# Designing a minibinder for a bacterial cyclase

The surface that this binder covers is made of helices and adjoining loops, where nonpolar side chains lie among lysines and other polar residues. It belongs to a cyclase from the Terrabacteria group, and the sequence may represent just one domain. Every structure and every verdict on binding here comes from prediction, not measurement.

Target: MSTLHVEHKVTDFNAWKKVFDADPAERKKNGVRSYRVNRAVDDPNYIMMDLEFDSTDTAKAFLGKLRKVWQTPQAAAQIGEGTPQVHIAETVETKTL

Starting minibinder, 86 residues: SPKFNREDLEEILRILKRGFDEVGEASDEVAVIRDRVKARIDASGGKSKADIALYAFALDILDDFFVMRQELVFRRVQTEQMLEQN

A model of the two together, with the target as the first chain:
Amino acid sequence: MSTLHVEHKVTDFNAWKKVFDADPAERKKNGVRSYRVNRAVDDPNYIMMDLEFDSTDTAKAFLGKLRKVWQTPQAAAQIGEGTPQVHIAETVETKTL
Amino acid sequence: SPKFNREDLEEILRILKRGFDEVGEASDEVAVIRDRVKARIDASGGKSKADIALYAFALDILDDFFVMRQELVFRRVQTEQMLEQN
């Protein structure tokens, strides 16, 4: 399992969430097995999400598509300021306590 | 805020939804070509430089459609918000 971690500002969380929920990315078709969307308690317009993939290669391919979206004026307006911070991670341990 | 003609906004919304579906259909057709070229590359052991280039080209087109879907949804949500605030 590989995780694509993405975090960035949004200008309006509710508007961002409406676009996300419409799923123009076709997340399932593009290899996303599950995801979690969080937002910062101390800044509700700062999102943090983890997208889970079967492989690092599929996570990298999806990130490449997102980077092209982030170059558009509409995405820039939705983000407002700052640059998305991204990491692709390998799971090295999972434990429930 | 401006008062927009509601029927025009509703027509724009219908057009954006149709455009989204059409882009999806075109993208699915290119994906078939991508898969066919990939199968040919695999069958040839990667020996066709033309097919390797064609595969990369198909991927670029699919990425363009990915971006177009996002843009159409941005406009759809914007149009819905304009209708709600009108």

The binder meets the target mainly through its second helix. Along it, F66, V67, Q70, V73, F74 and V77 cover a patch that includes target V19, P24 and V69. Binder D63, R69 and E84 form salt bridges, while the first helix contributes F20 and D28.

Each trial makes one or two substitutions in the parent, the best design so far. Substitutions are carried forward only when the variant ranks above that parent.

## Trial 1: R75E

By the model's reckoning, the R75E variant is a weaker binder than the parent. Arginine and glutamate alike only graze target Q74 from the second helix, so the contacts do not explain the loss. Reversing the charge may have a longer-range cost.

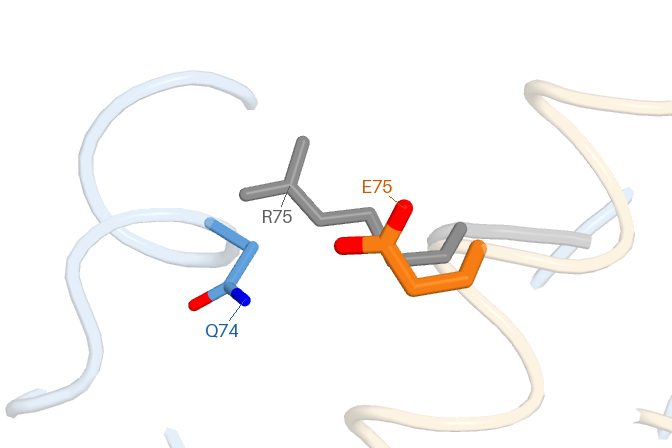
R75E is shown beside target Q74, with the old side chain in gray, the new one in orange and the target in blue. Each close-up shows one of several predicted models, with close polar atoms joined by dashes; the text counts only contacts that most of the models share.

## Trial 2: V67D and R75T

Following V67D and R75T, the binder is predicted to bind far more weakly. In the parent, V67 rests against target K68 and V69, and R75 skims target Q74. The variant cannot be placed reliably. Burying a charge at position 67 is a plausible cause, though neither substitution is tested alone.

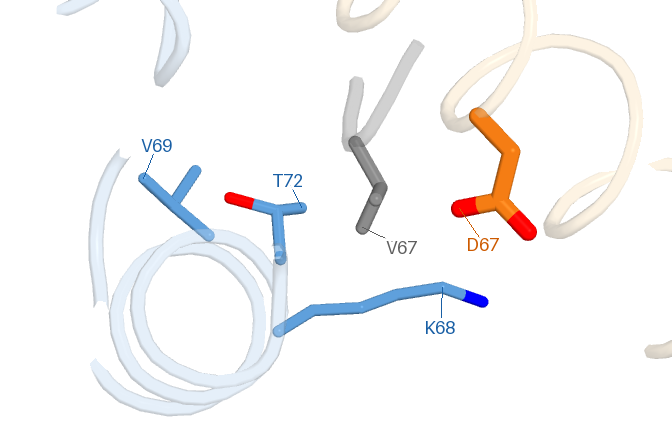
V67D is shown with target K68, V69 and T72.

## Trial 3: E71Q

E71Q is likely a wash for predicted binding. The second-helix glutamate lies against target Q74, whereas the similarly sized, neutral glutamine only brushes target T72 and Q74. Binder R69 gains contact with target P24. The charge at position 71 seems dispensable.

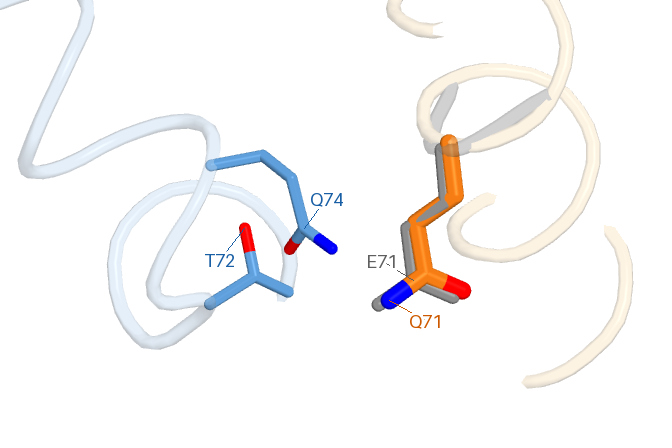
E71Q is shown with target T72 and Q74.

## Trial 4: V73I

Here V73I is examined, and it diminishes predicted binding. Both side chains reach from the second helix to target V19, A22 and P24. The unchanged partners offer no explanation, though isoleucine's extra carbon may crowd a close fit.

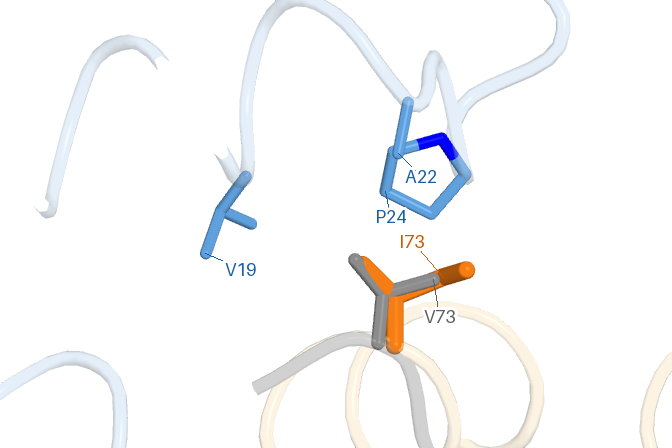
V73I is shown with target V19, A22 and P24.

## Trial 5: S48D

For S48D, the model expects binding to hold. Position 48 sits in a binder loop, where neither serine nor aspartate keeps in touch with the target, so the added charge probably has little to act on.

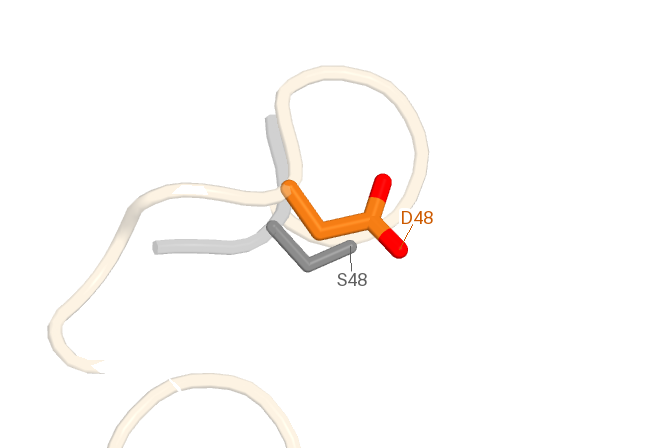
S48D is shown with no target residue near enough to draw.

## Trial 6: V67M and Q70D

The call for V67M with Q70D is that predicted binding is sharply down. The parent's V67 meets target K68 and V69, and its Q70 meets target P24 and V69. No dependable arrangement emerges for the variant. Methionine may be too long, aspartate may suit these nonpolar neighbors poorly, or both.

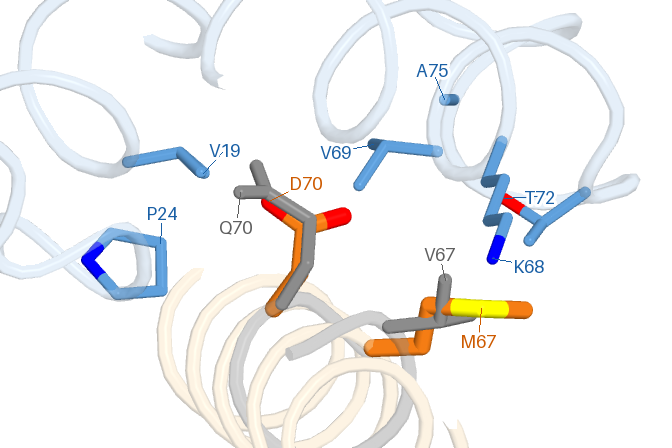
Q70D and V67M are shown with target residues including P24, K68 and V69.

## Trial 7: P2I and E71Q

As the model sees it, the variant with P2I and E71Q binds about as well as the parent. Position 2, in a loop, makes no lasting target contact before or after. Position 71 shifts from target Q74 to T72, and binder R69 again picks up target P24. This agrees with the neutral result for E71Q alone.

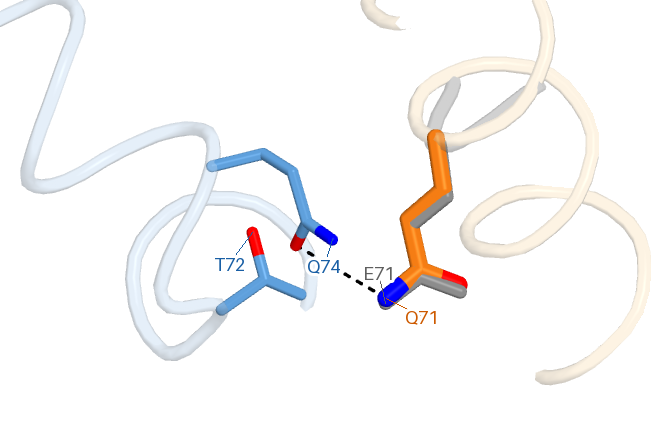
E71Q is shown near target T72 and Q74.

## Trial 8: F66P

Following F66P, the binder is expected to bind more weakly. Phenylalanine nestles among target A25, F62, K65 and V69, of which proline keeps only A25. Proline also tends to distort helices, which may explain the wider shifts. The salt bridge to target K68 passes from binder D63 to D64, while binder V73 loses target P24 and binder V77 loses target V19.

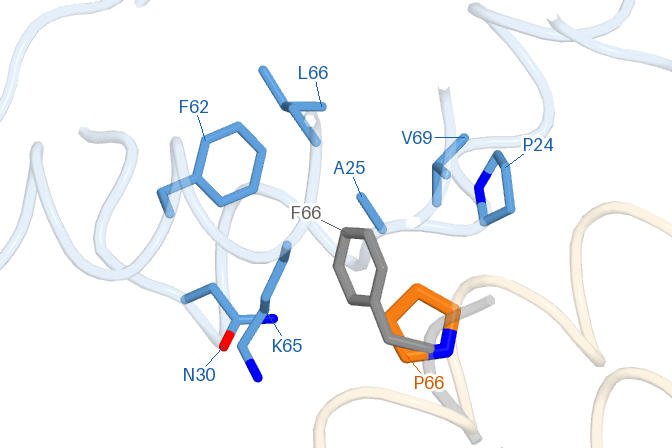
F66P is shown with target residues including A25, F62, K65 and V69.

## Trial 9: F74I

F74I is likely an improvement in predicted binding. On the second helix, phenylalanine touches target V19, Q74, A75 and Q78, and isoleucine keeps all but A75. Binder R69 gains target P24 and binder V77 gains target A15, although binder D28 nears the like-charged target E26. The smaller, branched side chain may let the helix settle more closely. This variant becomes the parent.

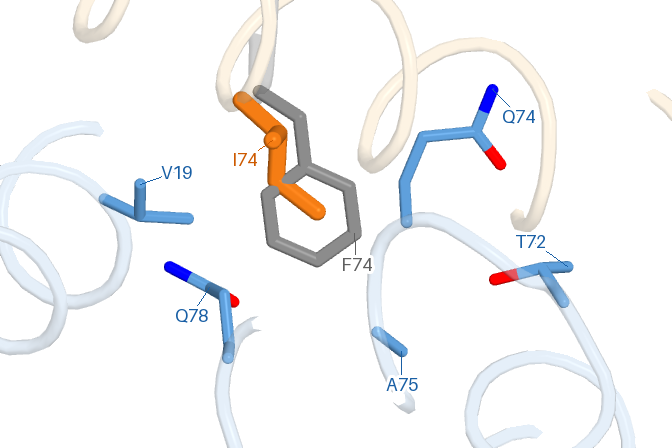
F74I is shown with target V19, T72, Q74, A75 and Q78.

## Trial 10: V77F

This trial examines V77F, which leaves modelled binding about the same. Farther along the second helix, valine contacts target A15, K18 and V19, and phenylalanine trades A15 for A22. The site appears to accept a larger nonpolar group without rewarding it, and V77 stays.

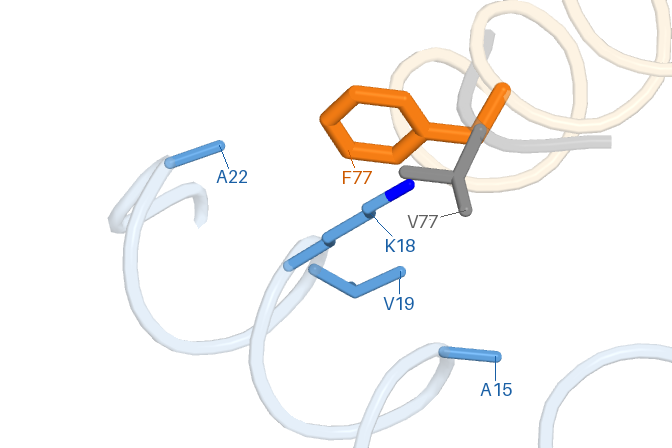
V77F is shown with target A15, K18, V19 and A22.

## Trial 11: V73A

For V73A, the model expects binding to hold steady. Alanine keeps target P24 but gives up valine's contacts with target V19 and A22. Together with V73I, tried on the earlier parent, this suggests that position 73 tolerates shrinking better than growing.

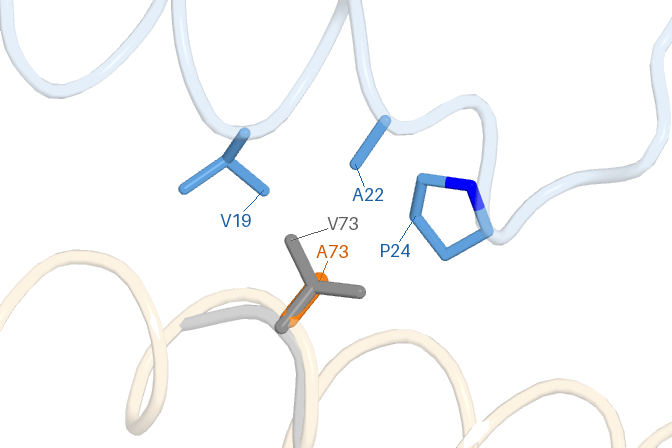
V73A is shown with target V19, A22 and P24.

## Trial 12: D63W

Here is the call for D63W: computed binding is down steeply. The second-helix aspartate forms salt bridges with target K65 and K68, and with tryptophan there the model finds no trustworthy placement. Losing the charge pairing probably matters, though the bulky ring may also interfere.

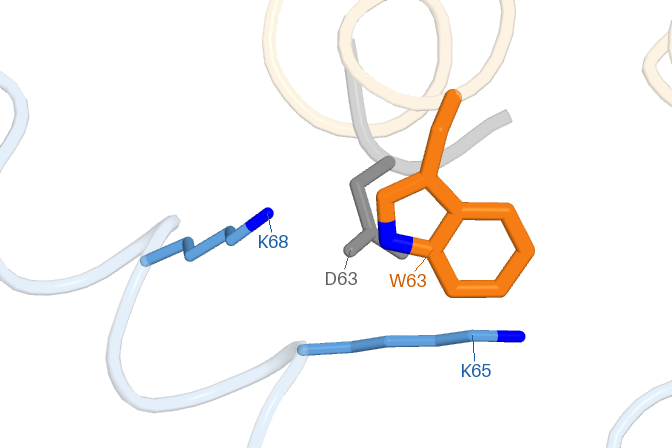
D63W is shown with target K65 and K68.

## Trial 13: F66W

By the model's estimate, the F66W variant is a far weaker binder than the parent. Tryptophan keeps target A25, K65 and V69 and adds a hydrogen bond to the A25 backbone, but exchanges target F62 for L66. Binder V67 loses target V69, and binder R69 loses its hydrogen bond to the target P24 backbone. The larger ring seems to unsettle its neighbors.

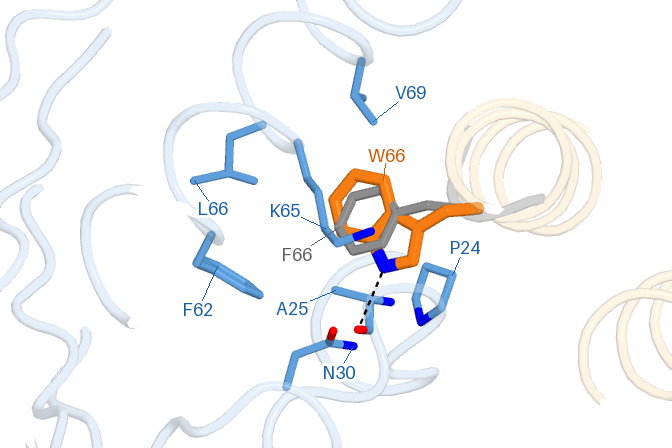
F66W is shown with target residues including A25, F62, L66 and V69.

## Trial 14: E71Q and R75Y

After E71Q and R75Y, the binder is predicted to bind about as strongly as before. Glutamine keeps glutamate's contact with target Q74, adds a hydrogen bond to it and reaches target T72. Tyrosine also leans on and hydrogen-bonds to target Q74, which arginine hardly reaches. These bonds may merely replace bonds to water. Neither substitution is kept from this trial.

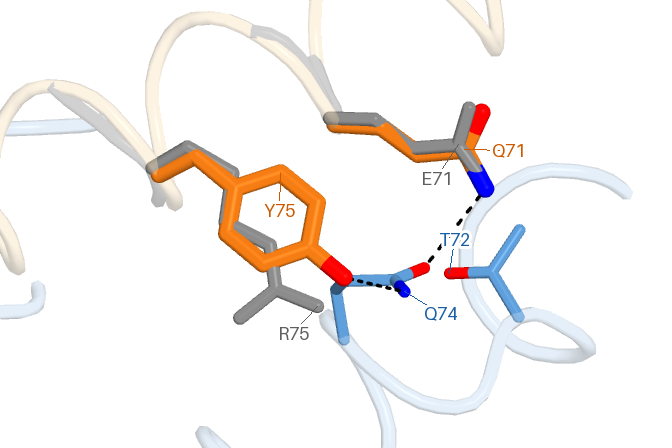
E71Q and R75Y are shown with target T72 and Q74.

## Trial 15: Q70M and I74V

Q70M with I74V is likely a setback for predicted binding. Methionine keeps glutamine's contacts with target P24 and V69 and adds A25. Valine retains target V19 and Q74 but falls short of Q78, and binder R69 no longer packs against target P24. Position 74 may now be too small, but the two effects cannot be separated.

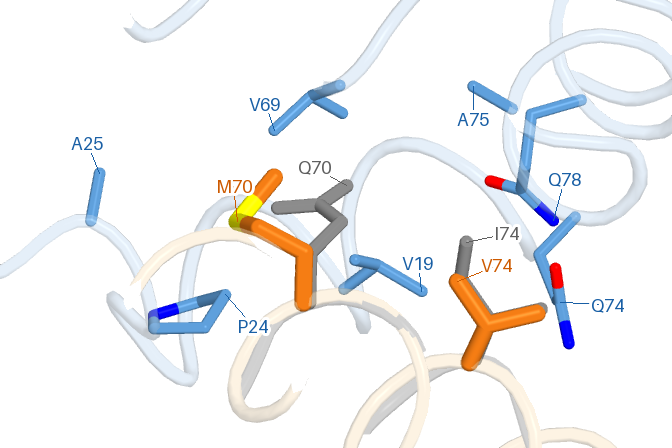
I74V and Q70M are shown with target residues including V19, P24, V69 and Q78.

## Trial 16: F66Y and E71L

Here F66Y and E71L are examined, and they greatly diminish predicted binding. Leucine keeps target Q74 and adds T72. Tyrosine keeps target A25, K65 and V69 but loses F62, while binder R69 loses both its packing and its hydrogen bond with target P24. The resemblance to F66W suggests that the added hydroxyl fits poorly, although E71L may contribute.

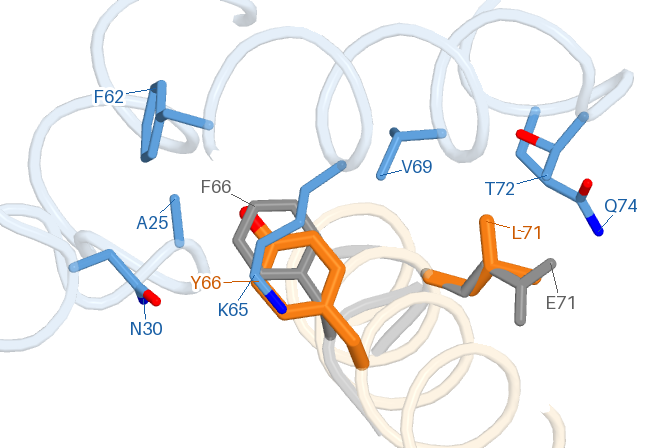
F66Y and E71L are shown with target residues including A25, F62, T72 and Q74.

## Trial 17: F66V and Q70K

For F66V with Q70K, the model expects binding to fall a long way. The parent's F66 and Q70 together cover target P24, A25, F62, K65 and V69, whereas the variant's position is too uncertain to assign contacts. Valine may leave a cavity, and lysine may bring a charge onto nonpolar surface.

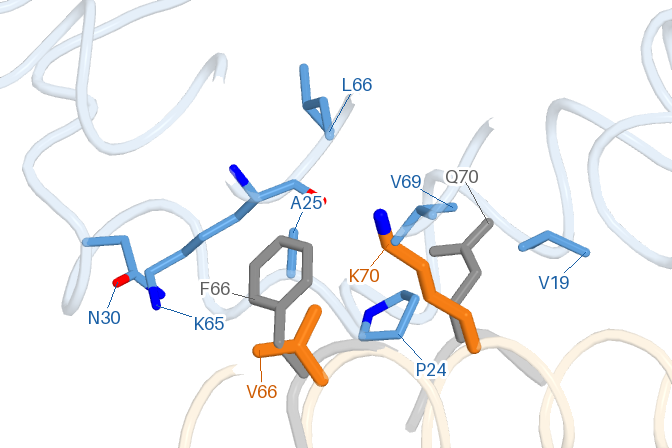
F66V and Q70K are laid onto the parent's pose, with target residues including P24, A25, K65 and V69.

## Trial 18: Q70F and R75Y

The call for Q70F with R75Y is that predicted binding is up. Phenylalanine keeps glutamine's partners, target P24 and V69, and adds A25. Tyrosine turns arginine's glancing contact with target Q74 into packing and a hydrogen bond, while binder E71 lets go of that residue.

A ring on this nonpolar patch is a plausible source of the gain, since R75Y brings none alongside E71Q. Still, Q70F is never tested alone, so the credit belongs to the pair. Both join F74I in the parent.

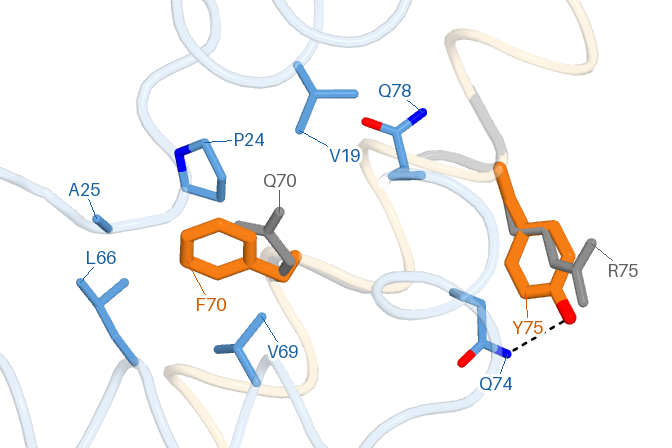
Q70F and R75Y are shown with target residues including P24, A25, V69 and Q74.

## Trial 19: F66Y and V67W

By the model's reckoning, the variant with F66Y and V67W binds far more weakly than the parent. In that parent, F66 sits among target A25, F62, K65, L66 and V69, and V67 lies against target K68 and V69. The variant yields no convincing complex. Either enlargement could overfill this region.

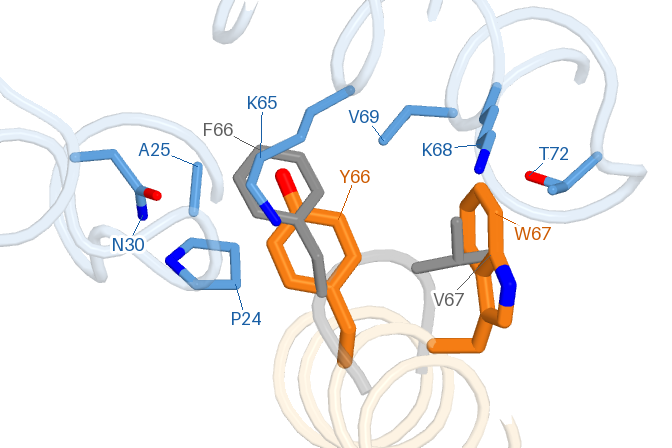
F66Y and V67W are shown with target residues including A25, K65, K68 and V69.

## The final design

The best design is the variant from trial 18, carrying Q70F, F74I and R75Y. It ranks far above the starting design, and its interface is predicted with confidence.

Final sequence: SPKFNREDLEEILRILKRGFDEVGEASDEVAVIRDRVKARIDASGGKSKADIALYAFALDILDDFFVMRFELVIYRVQTEQMLEQN

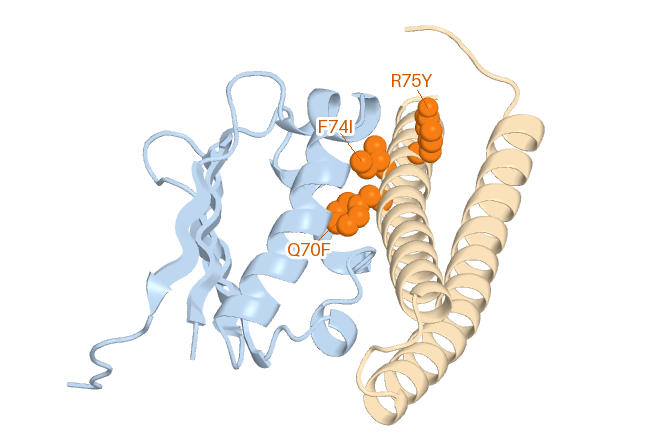
The final complex is shown with the target in pale blue, the binder in pale orange and the side chains that differ from the start as orange spheres.

## What this target wants from a binder

The predictions favor a helix with a closely fitted nonpolar face, flanked by charges that complement the target's. At binder position 66 they prefer phenylalanine, the only residue tried there that is seen to reach target F62. Nearby, they favor keeping valine at 67 and aspartate at 63, the latter paired with target K65 and K68.

Farther along, the predictions favor isoleucine at binder position 74, against target V19, Q74 and Q78. They also favor phenylalanine at 70, over target P24, A25 and V69, combined with tyrosine at 75 beside target Q74. Binder position 73 suits valine or alanine, position 77 accepts valine or phenylalanine, and position 71 takes glutamate or glutamine. The loop substitutions make little difference. Binder D28, R69 and E84 keep their salt bridges to target K29, E26 and K18, respectively, but their importance is untested.

On the binder, the predictions argue against replacing F66 or D63, enlarging V73, or putting glutamate at 75. Charged residues at 67 or 70, larger ones at 67 and valine at 74 also look unfavorable, although that evidence comes only from paired substitutions.